Minibinder edits against an Rrf2 family transcriptional regulator

The binder covers a mostly helical surface of an Rrf2 family transcriptional regulator, formed by the target's N-terminal segment and a long stretch of its C-terminal half. It is a 74-residue minibinder with two helices joined by a loop.

Target sequence: MMPLSHRSLLAVAAVVDIALHARPSPVAAKFLAARHDLPPRHLETMLQALVRAGILKGVRGPRGGYELARERRRITAGDIARAAMQETSDETTPLPQSRLIDEVVGPALRRATDAFLGELDSVTVEDLCRQSEQKSVFGEIAQRADFTI

Starting binder: DHSEDADEREERRRRAERVRQIFAEAFGELEEEFEEAEENGEEFSEEDMEAIEQVFEEIQAQFEFFMILLAALQ

Here is the predicted structure of the unmutated complex.
């Protein structure tokens, strides 16, 4: 299981890559996998999650692939992180029930998560694309996401 | 021209500080509850401690993700 931080970074890198490279044609999943040196199975699961979240859309055919489902400025890093978290929660075992977890630990985690997502909502794909004009932002993000323990 | 870059850098610095504060508040609340429980003589099971540790790791992972993203924007 990839840690949430790695899934979220990979998802952001994939969306930014698609935003930068889909202009005449959608970006095929194999180009994303090759460009970022990623396992294809892991990438496909993530791309499907991003499609379910309305961030990407798939295009069929020999020139098919993925493109943004919304304008760059209407997609936030928070939107992307939420999509990645939804996949992780499907795989996560529920915490044991206890008063400490229900009344202290769980609420603290929820407050931190909501606050992080709130800050991420101020960062758009447009912002990330603008900042990537020199060194590729997706390159740095992908390297961090590909971090192996 | 460079004044716009300075404004963007300052906003990113402010975001990083807000995220640090969120992290500090979450840990501070948990620490206060642990201190209060110890003062009351409460004992936590190994299962409770493992769940707490998992939550700390999750909060730290979220913080790490945000800080890496902000660093990439600089």
């Amino acid at each position: 299981m990839m840690p949430l931080s790695h899934r979220s970074l990979l998802a952001v890198a994939a969306v930014v890559d698609i935003a930068l490279h889909a202009r005449p044609s959608p970006v095929a999943a194999k180009f994303l996998a090759a460009r970022h040196d990623l396992p294809p199975r892991h990438l496909e699961t993530m791309l499907q999650a991003l499609v379910r979240a309305g961030i990407l859309k798939g295009v069929r055919g020999p020139r098919g692939g993925y493109e943004l489902a919304r304008e760059r400025r209407r997609i936030t890093a928070g939107d992307i992180a939420r999509a990645a978290m939804q996949e992780t929660s499907d795989e996560t075992t529920p915490l044991p029930q206890s008063r400490l977890i229900d009344e202290v630990v769980g609420p603290a985690l929820r407050r931190a998560t909501d606050a992080f997502l709130g800050e991420l909502d101020s960062v758009t794909v447009e912002d990330l694309c603008r900042q990537s004009e020199q060194k590729s932002v997706f390159g740095e993000i992908a390297q961090r996401a590909d971090f192996t323990i | 021209d460079h004044s716009e870059d300075a404004d963007e850098r300052e906003e990113r610095r402010r975001r990083a500080e807000r995220v640090r504060q969120i992290f500090a508040e979450a840990f501070g609340e948990l620490e206060e509850e642990f201190e209060e429980a110890e003062e009351n003589g409460e004992e936590f099971s190994e299962e409770d401690m493992e769940a707490i540790e998992q939550v700390f790791e999750e909060i730290q992972a979220q913080f790490e993700f945000f800080m890496i993203l902000l660093a990439a924007l600089q």

All structures and outcomes here are computed, and none has been checked by experiment. Each mutant is made from, and compared with, the reference, meaning the best design so far. Edits always refer to the binder.

1. R15T, R18H, E47M and F65L together give a predicted loss. In the reference, Arg15 hydrogen-bonds to target Ser122, Arg18 forms a salt bridge with target Glu119, Glu47 grazes target Pro96, and Phe65 sits among target Ser5, Ser8, Leu9, Val12 and Leu120. The mutant cannot be placed reliably, so its contacts are unknown and no single edit can be blamed.

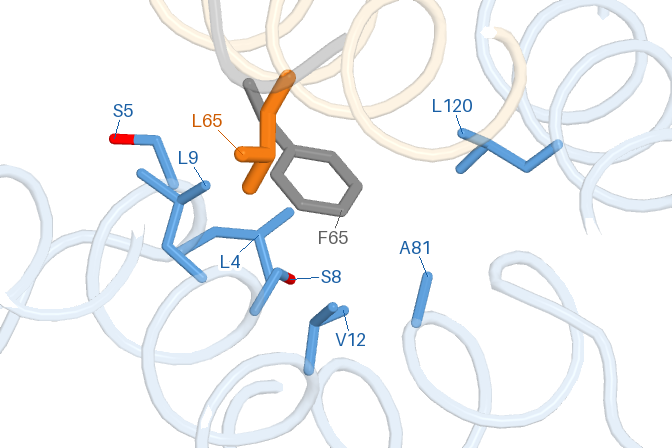
F65L laid onto the earlier design's pose near target Leu9, Val12 and Leu120, with the old side chain gray, the new one orange and target residues blue. These views use one predicted model apiece and draw its polar contacts as dashes; a bond that most other predictions lack is treated as absent in the text.

2. With D1S and V19A, the design is more likely to bind, by the model, and becomes the reference. Position 1 makes no lasting contact either way. Val19 lies against target Phe116 and Glu119, whereas Ala19 only brushes Phe116. A smaller side chain may let the first helix settle closer, though the two edits are not separated.

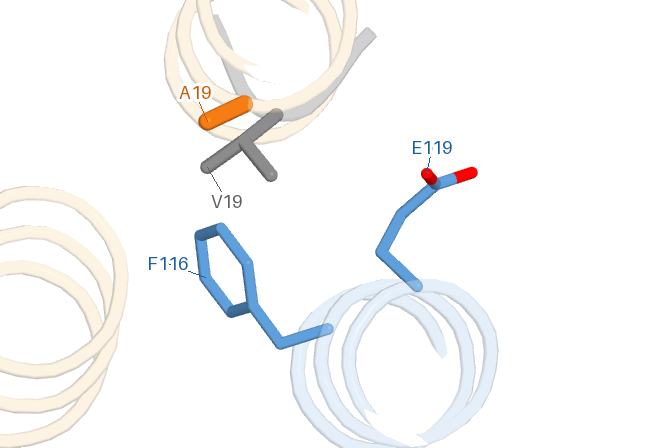
V19A beside target Phe116 and Glu119.

3. R15S brings a predicted gain and is kept. Arg15 hydrogen-bonds to the side chain and backbone of target Ser122, while Ser15 bonds to target Glu119 instead. A short polar group seems to suit this spot, perhaps because it has less flexibility to lose than arginine.

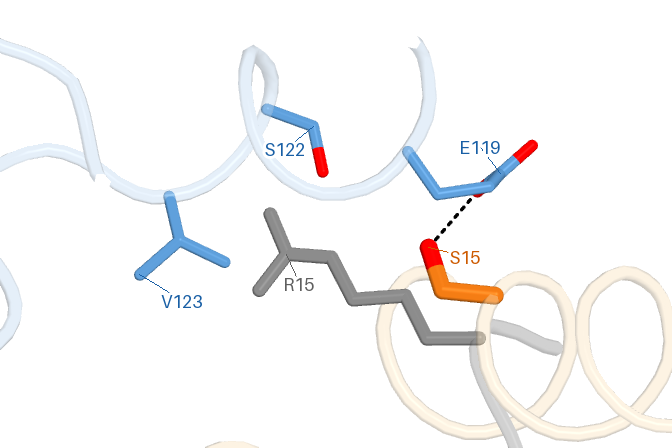
R15S with target Glu119, Ser122 and Val123.

4. E57Q leaves the prediction about level and is not kept. Neither side chain makes steady contact with the target, which probably explains why removing the charge matters little.

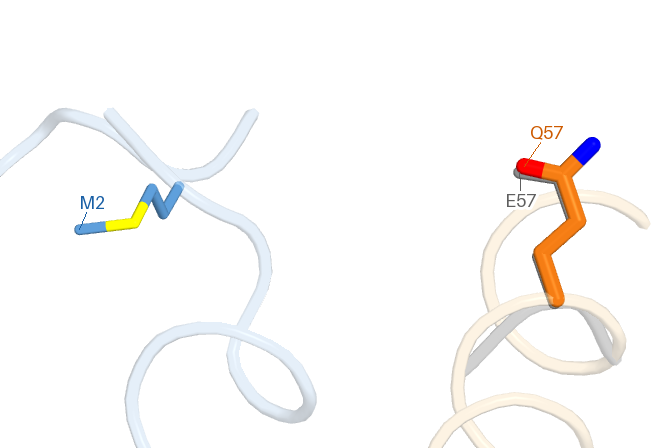
E57Q with target Met2.

5. F66I is a predicted gain and joins the reference. Phe66 rests on target Glu119 and Leu120, and Ile66 keeps both while adding target Phe116. The compact, branched side chain may fit beside that ring more easily than a second ring does. Elsewhere, binder Phe34 picks up target Leu100.

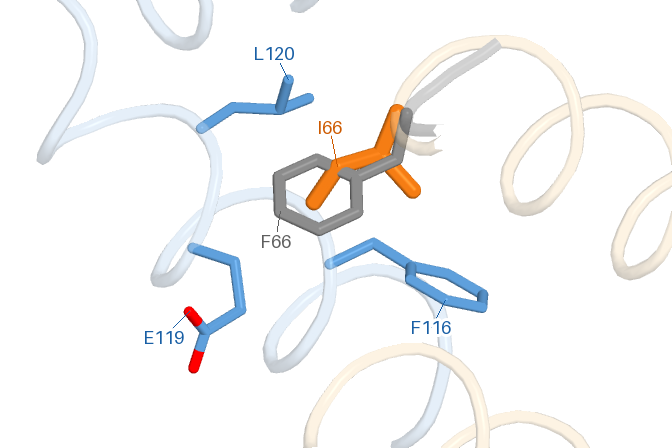
F66I among target Phe116, Glu119 and Leu120.

6. F65V makes the design less likely to bind, by the model, so Phe65 stays. Valine retains target Ser5 and Leu9 but no longer reaches target Ser8, Val12, Ala81 or Leu120. It is hydrophobic too, but apparently too short for a pocket that spans separate target helices.

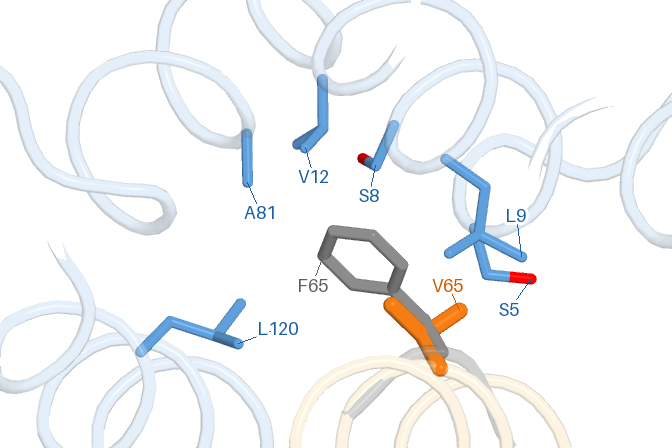
F65V with target Ser5, Ser8, Leu9, Val12, Ala81 and Leu120.

7. A large predicted loss follows from I59L and F63I, and both are dropped. Ile59 packs against target Leu109 and Ala112, which Leu59 only skims. Phe63 meets target Phe116, while Ile63 has no stable partner. Hydrophobic packing thins at both sites, and either or both could be responsible.

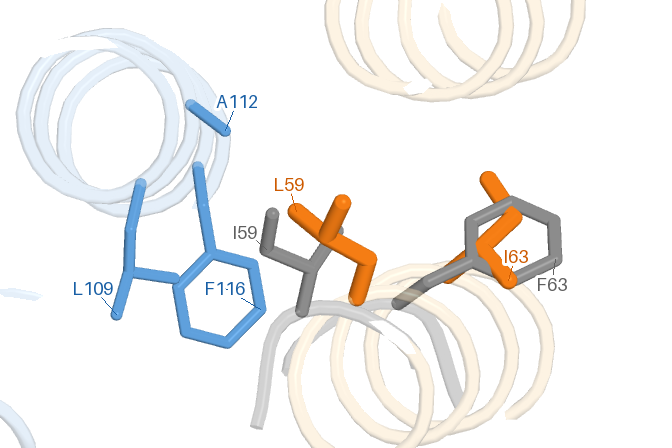
I59L and F63I near target Leu109, Ala112 and Phe116.

8. The mutant carrying F23Q, I66M, A72H and L73Q is far less likely to bind, by the model, and is discarded. Leu73 lies on target Val123, Asp127, Leu128 and Gln131, a patch that Gln73 leaves. His72 loses the backbone hydrogen bonds to target Gln131 and Lys135. Met66 gives up target Phe116, which position 23 only grazes before and after. Lost nonpolar contact is a plausible cause, but no edit is isolated.

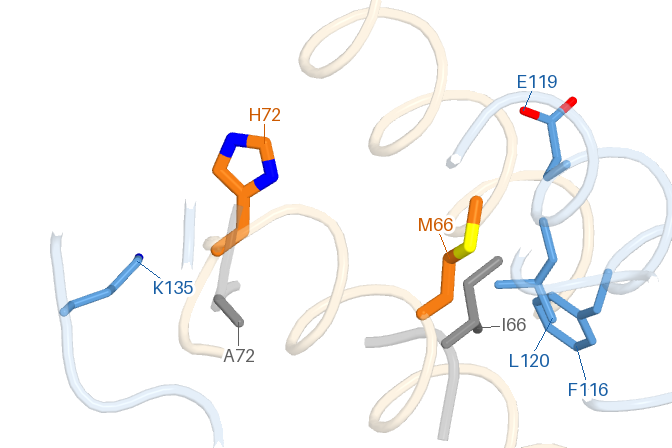
I66M and A72H with target Phe116, Glu119, Leu120 and Lys135.

9. S15N, D48H, I68L and L73K produce a large predicted loss, and the reference stands. In it, Ser15 and Asp48 hydrogen-bond to target Glu119 and Ser98 respectively, Ile68 touches target Leu9, and Leu73 covers target Val123 and Leu128. Lysine may suit that last, nonpolar pair poorly, but with four edits and no dependable placement this remains a guess.

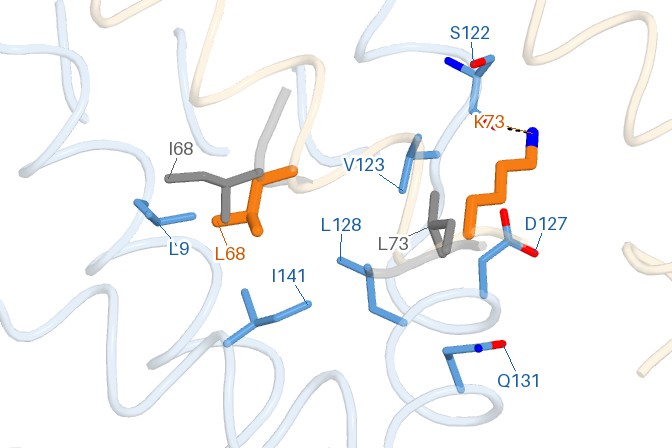
L73K and I68L with target Leu9, Val123, Leu128 and Ile141.

10. Q62L with A72F leaves predicted binding essentially unchanged, and the pair is not adopted. Leu62 loses glutamine's hydrogen bond to target Thr113 but adds contact with target Leu4. Phe72 spreads over target Leu128, Gln131, Ser132 and Lys135, where Ala72 offers backbone bonds. Binder Leu30 and Phe34 lose contacts, so gains and losses may cancel.

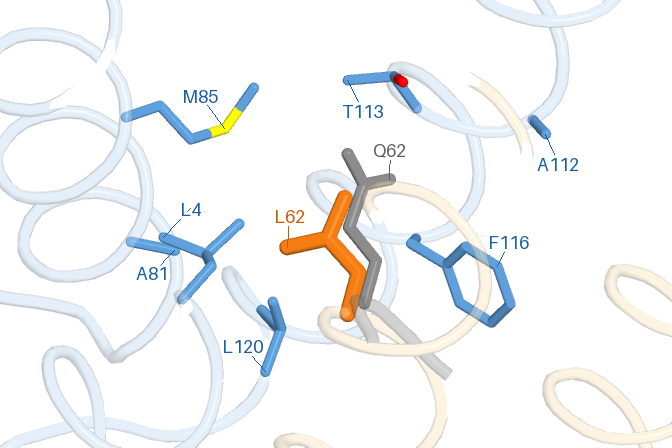
Q62L near target Leu4, Thr113 and Phe116.

11. H2N, E4L, F23I and A72F yield a predicted gain, and all four carry forward. Binder positions 2 and 4 make no steady contact, and position 23 still only brushes target Phe116. Phe72 adds packing against target Leu128, Gln131, Ser132, Lys135 and Phe138. This is the most visible change, but A72F is not isolated and brings no net gain alongside Q62L in mutant 10.

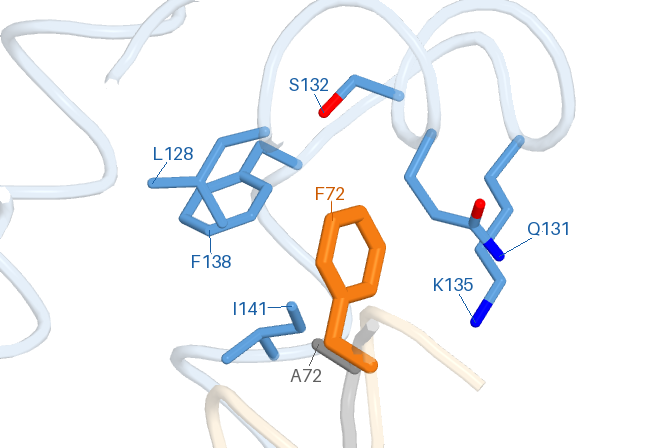
A72F among target Leu128, Gln131, Ser132, Lys135 and Phe138.

12. By the model, F44M plus F65L is less likely to bind, and neither edit is kept. Met44 touches target Leu100 as Phe44 does. Leu65 holds target Ser8, Leu9 and Leu120 but loses Val12. An underfilled pocket would agree with mutants 1 and 6, although F44M may contribute.

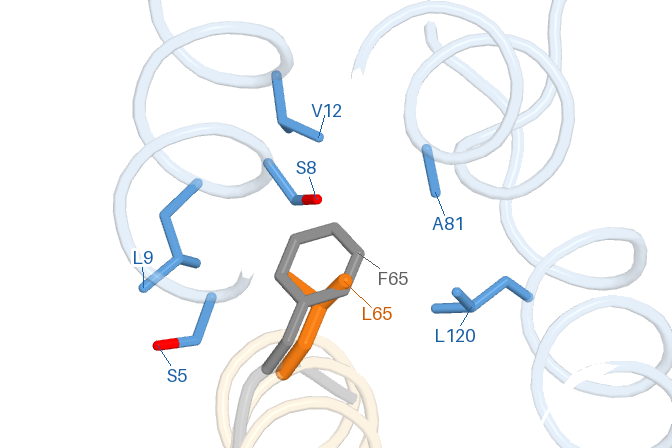
F65L with target Ser8, Leu9, Val12 and Leu120.

13. I22V is about neutral in the prediction, so Ile22 remains. Isoleucine contacts target Ala112, Ala115 and Phe116, and valine keeps only Ala115. Binder Ile23 takes up the other two, which may compensate. Binder Glu8 and Arg18 also lose their salt bridges to the target.

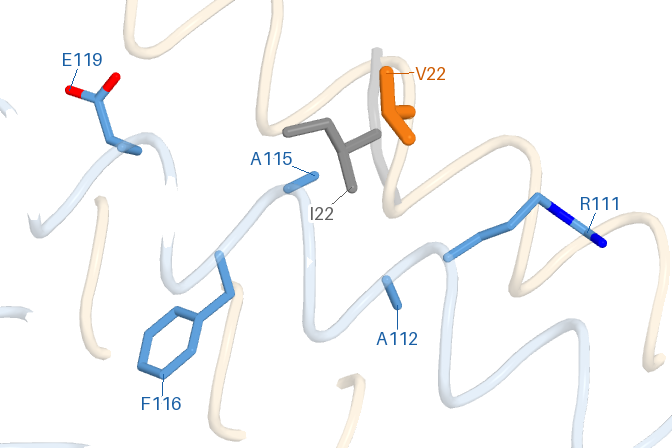
I22V beside target Ala112, Ala115 and Phe116.

14. F72Y results in a predicted loss and is set aside. Tyr72 hydrogen-bonds to target Ser132 and reaches target Val137 and Ile141, but gives up phenylalanine's packing with target Ser132, Lys135 and Phe138. The new bonds may not repay the cost of taking a hydroxyl out of water and losing the contact between rings.

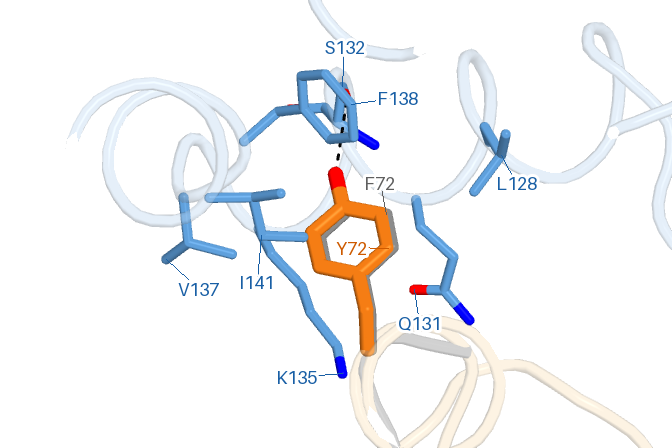
F72Y with target Ser132, Val137, Phe138 and Ile141.

15. I52F and I59Y leave the design far less likely to bind, by the model, and are dropped. Ile52 lightly touches target Leu100 and Val105, and Ile59 sits on target Leu109 and Ala112. Two bulky rings may crowd the interface, but the mutant's placement is too uncertain to show this.

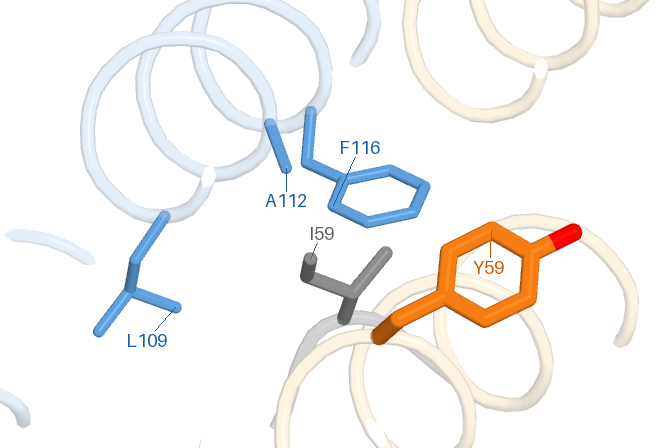
I59Y near target Leu109, Ala112 and Phe116.

16. For A26V with I59F, the outcome is a large predicted loss, and the reference holds. Val26, like alanine, only grazes the target. Phe59 keeps target Leu109 and Ala112 and adds Phe116, yet binder Phe34, Glu58 and Gln62 lose contacts. The extra bulk at either site may push neighboring parts of the interface apart.

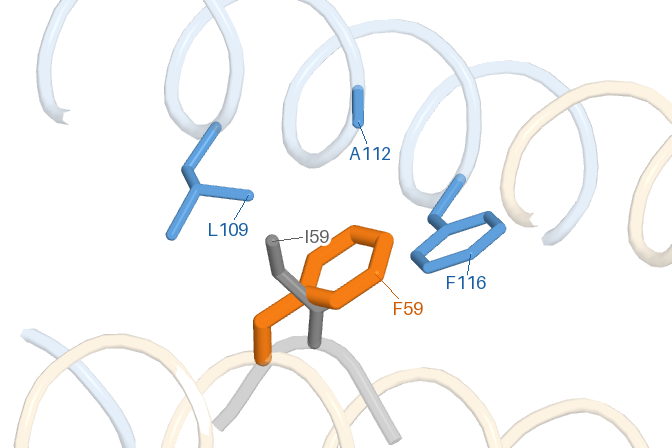
I59F with target Leu109, Ala112 and Phe116.

17. R20L and E33M give a predicted gain and enter the reference. Position 20 has no steady target contact in either form. Glu33 touches only target Val104, whereas Met33 lies across target Leu100, Val104 and Val105. A flexible nonpolar chain plausibly suits this patch better than a carboxylate, though R20L may share the credit.

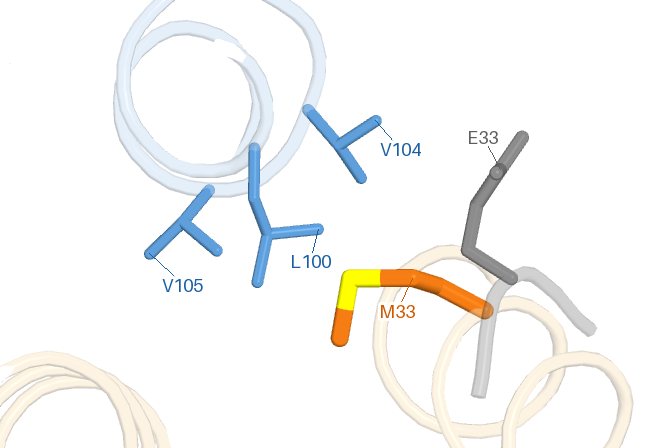
E33M with target Leu100, Val104 and Val105, the old binder laid onto the new pose.

18. A61G makes no appreciable difference to the prediction, and Ala61 stays. Alanine contacts target Pro3 and Phe147, while glycine merely brushes target Ser5. The methyl group's contacts seem to count for little.

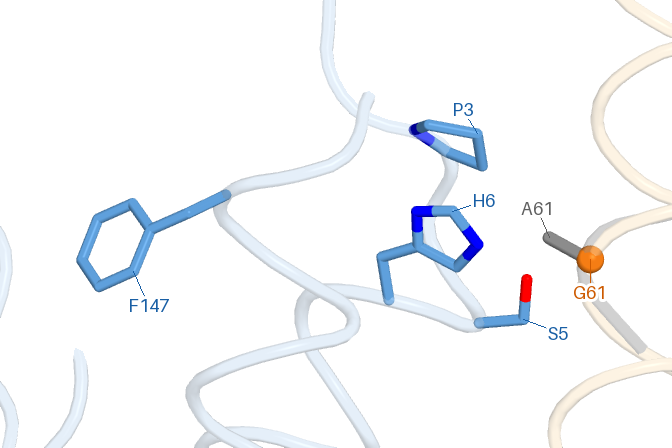
A61G near target Pro3, Ser5 and Phe147.

The best design overall is mutant 17, which is far more likely to bind than the start, by the model, and has a confidently predicted interface. It carries D1S, H2N, E4L, R15S, V19A, R20L, F23I, E33M, F66I and A72F.

Final binder: SNSLDADEREERRRSAERALQIIAEAFGELEEMFEEAEENGEEFSEEDMEAIEQVFEEIQAQFEFIMILLAFLQ

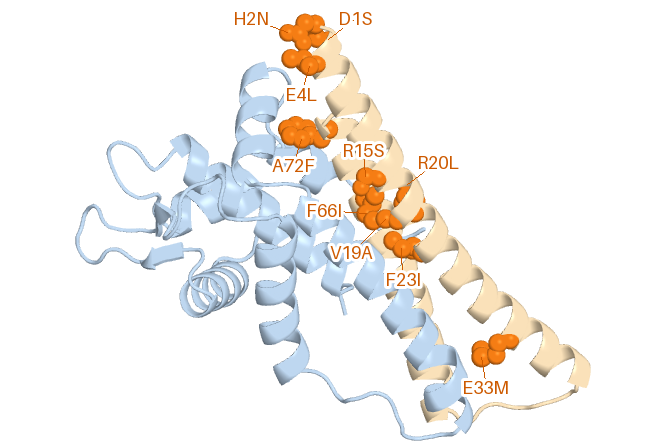
The whole final complex, with the target pale blue, the binder pale orange and side chains that differ from the start as orange spheres.

The predictions favor a binder with a long hydrophobic face whose side chains are sized to each site. On the second helix, this means Phe65 reaching target Leu9, Val12 and Leu120, Ile59 on target Leu109 and Ala112, and a branched Ile66 beside target Phe116. At the helix's end, Phe72 and Leu73 cover the area around target Leu128. On the first helix, they favor a short hydrogen-bonding Ser15 facing target Glu119 and, on the evidence of paired edits, a small Ala19 and a nonpolar Met33 over target Leu100, Val104 and Val105. Binder positions 22, 57 and 61 tolerate the small changes tried.

The predictions disfavor shrinking Phe65 or adding a hydroxyl to Phe72. Every mutant that replaces Ile59, or puts a polar residue in place of Leu73, shows a large predicted loss, so those changes also look best avoided, although each comes only alongside other edits.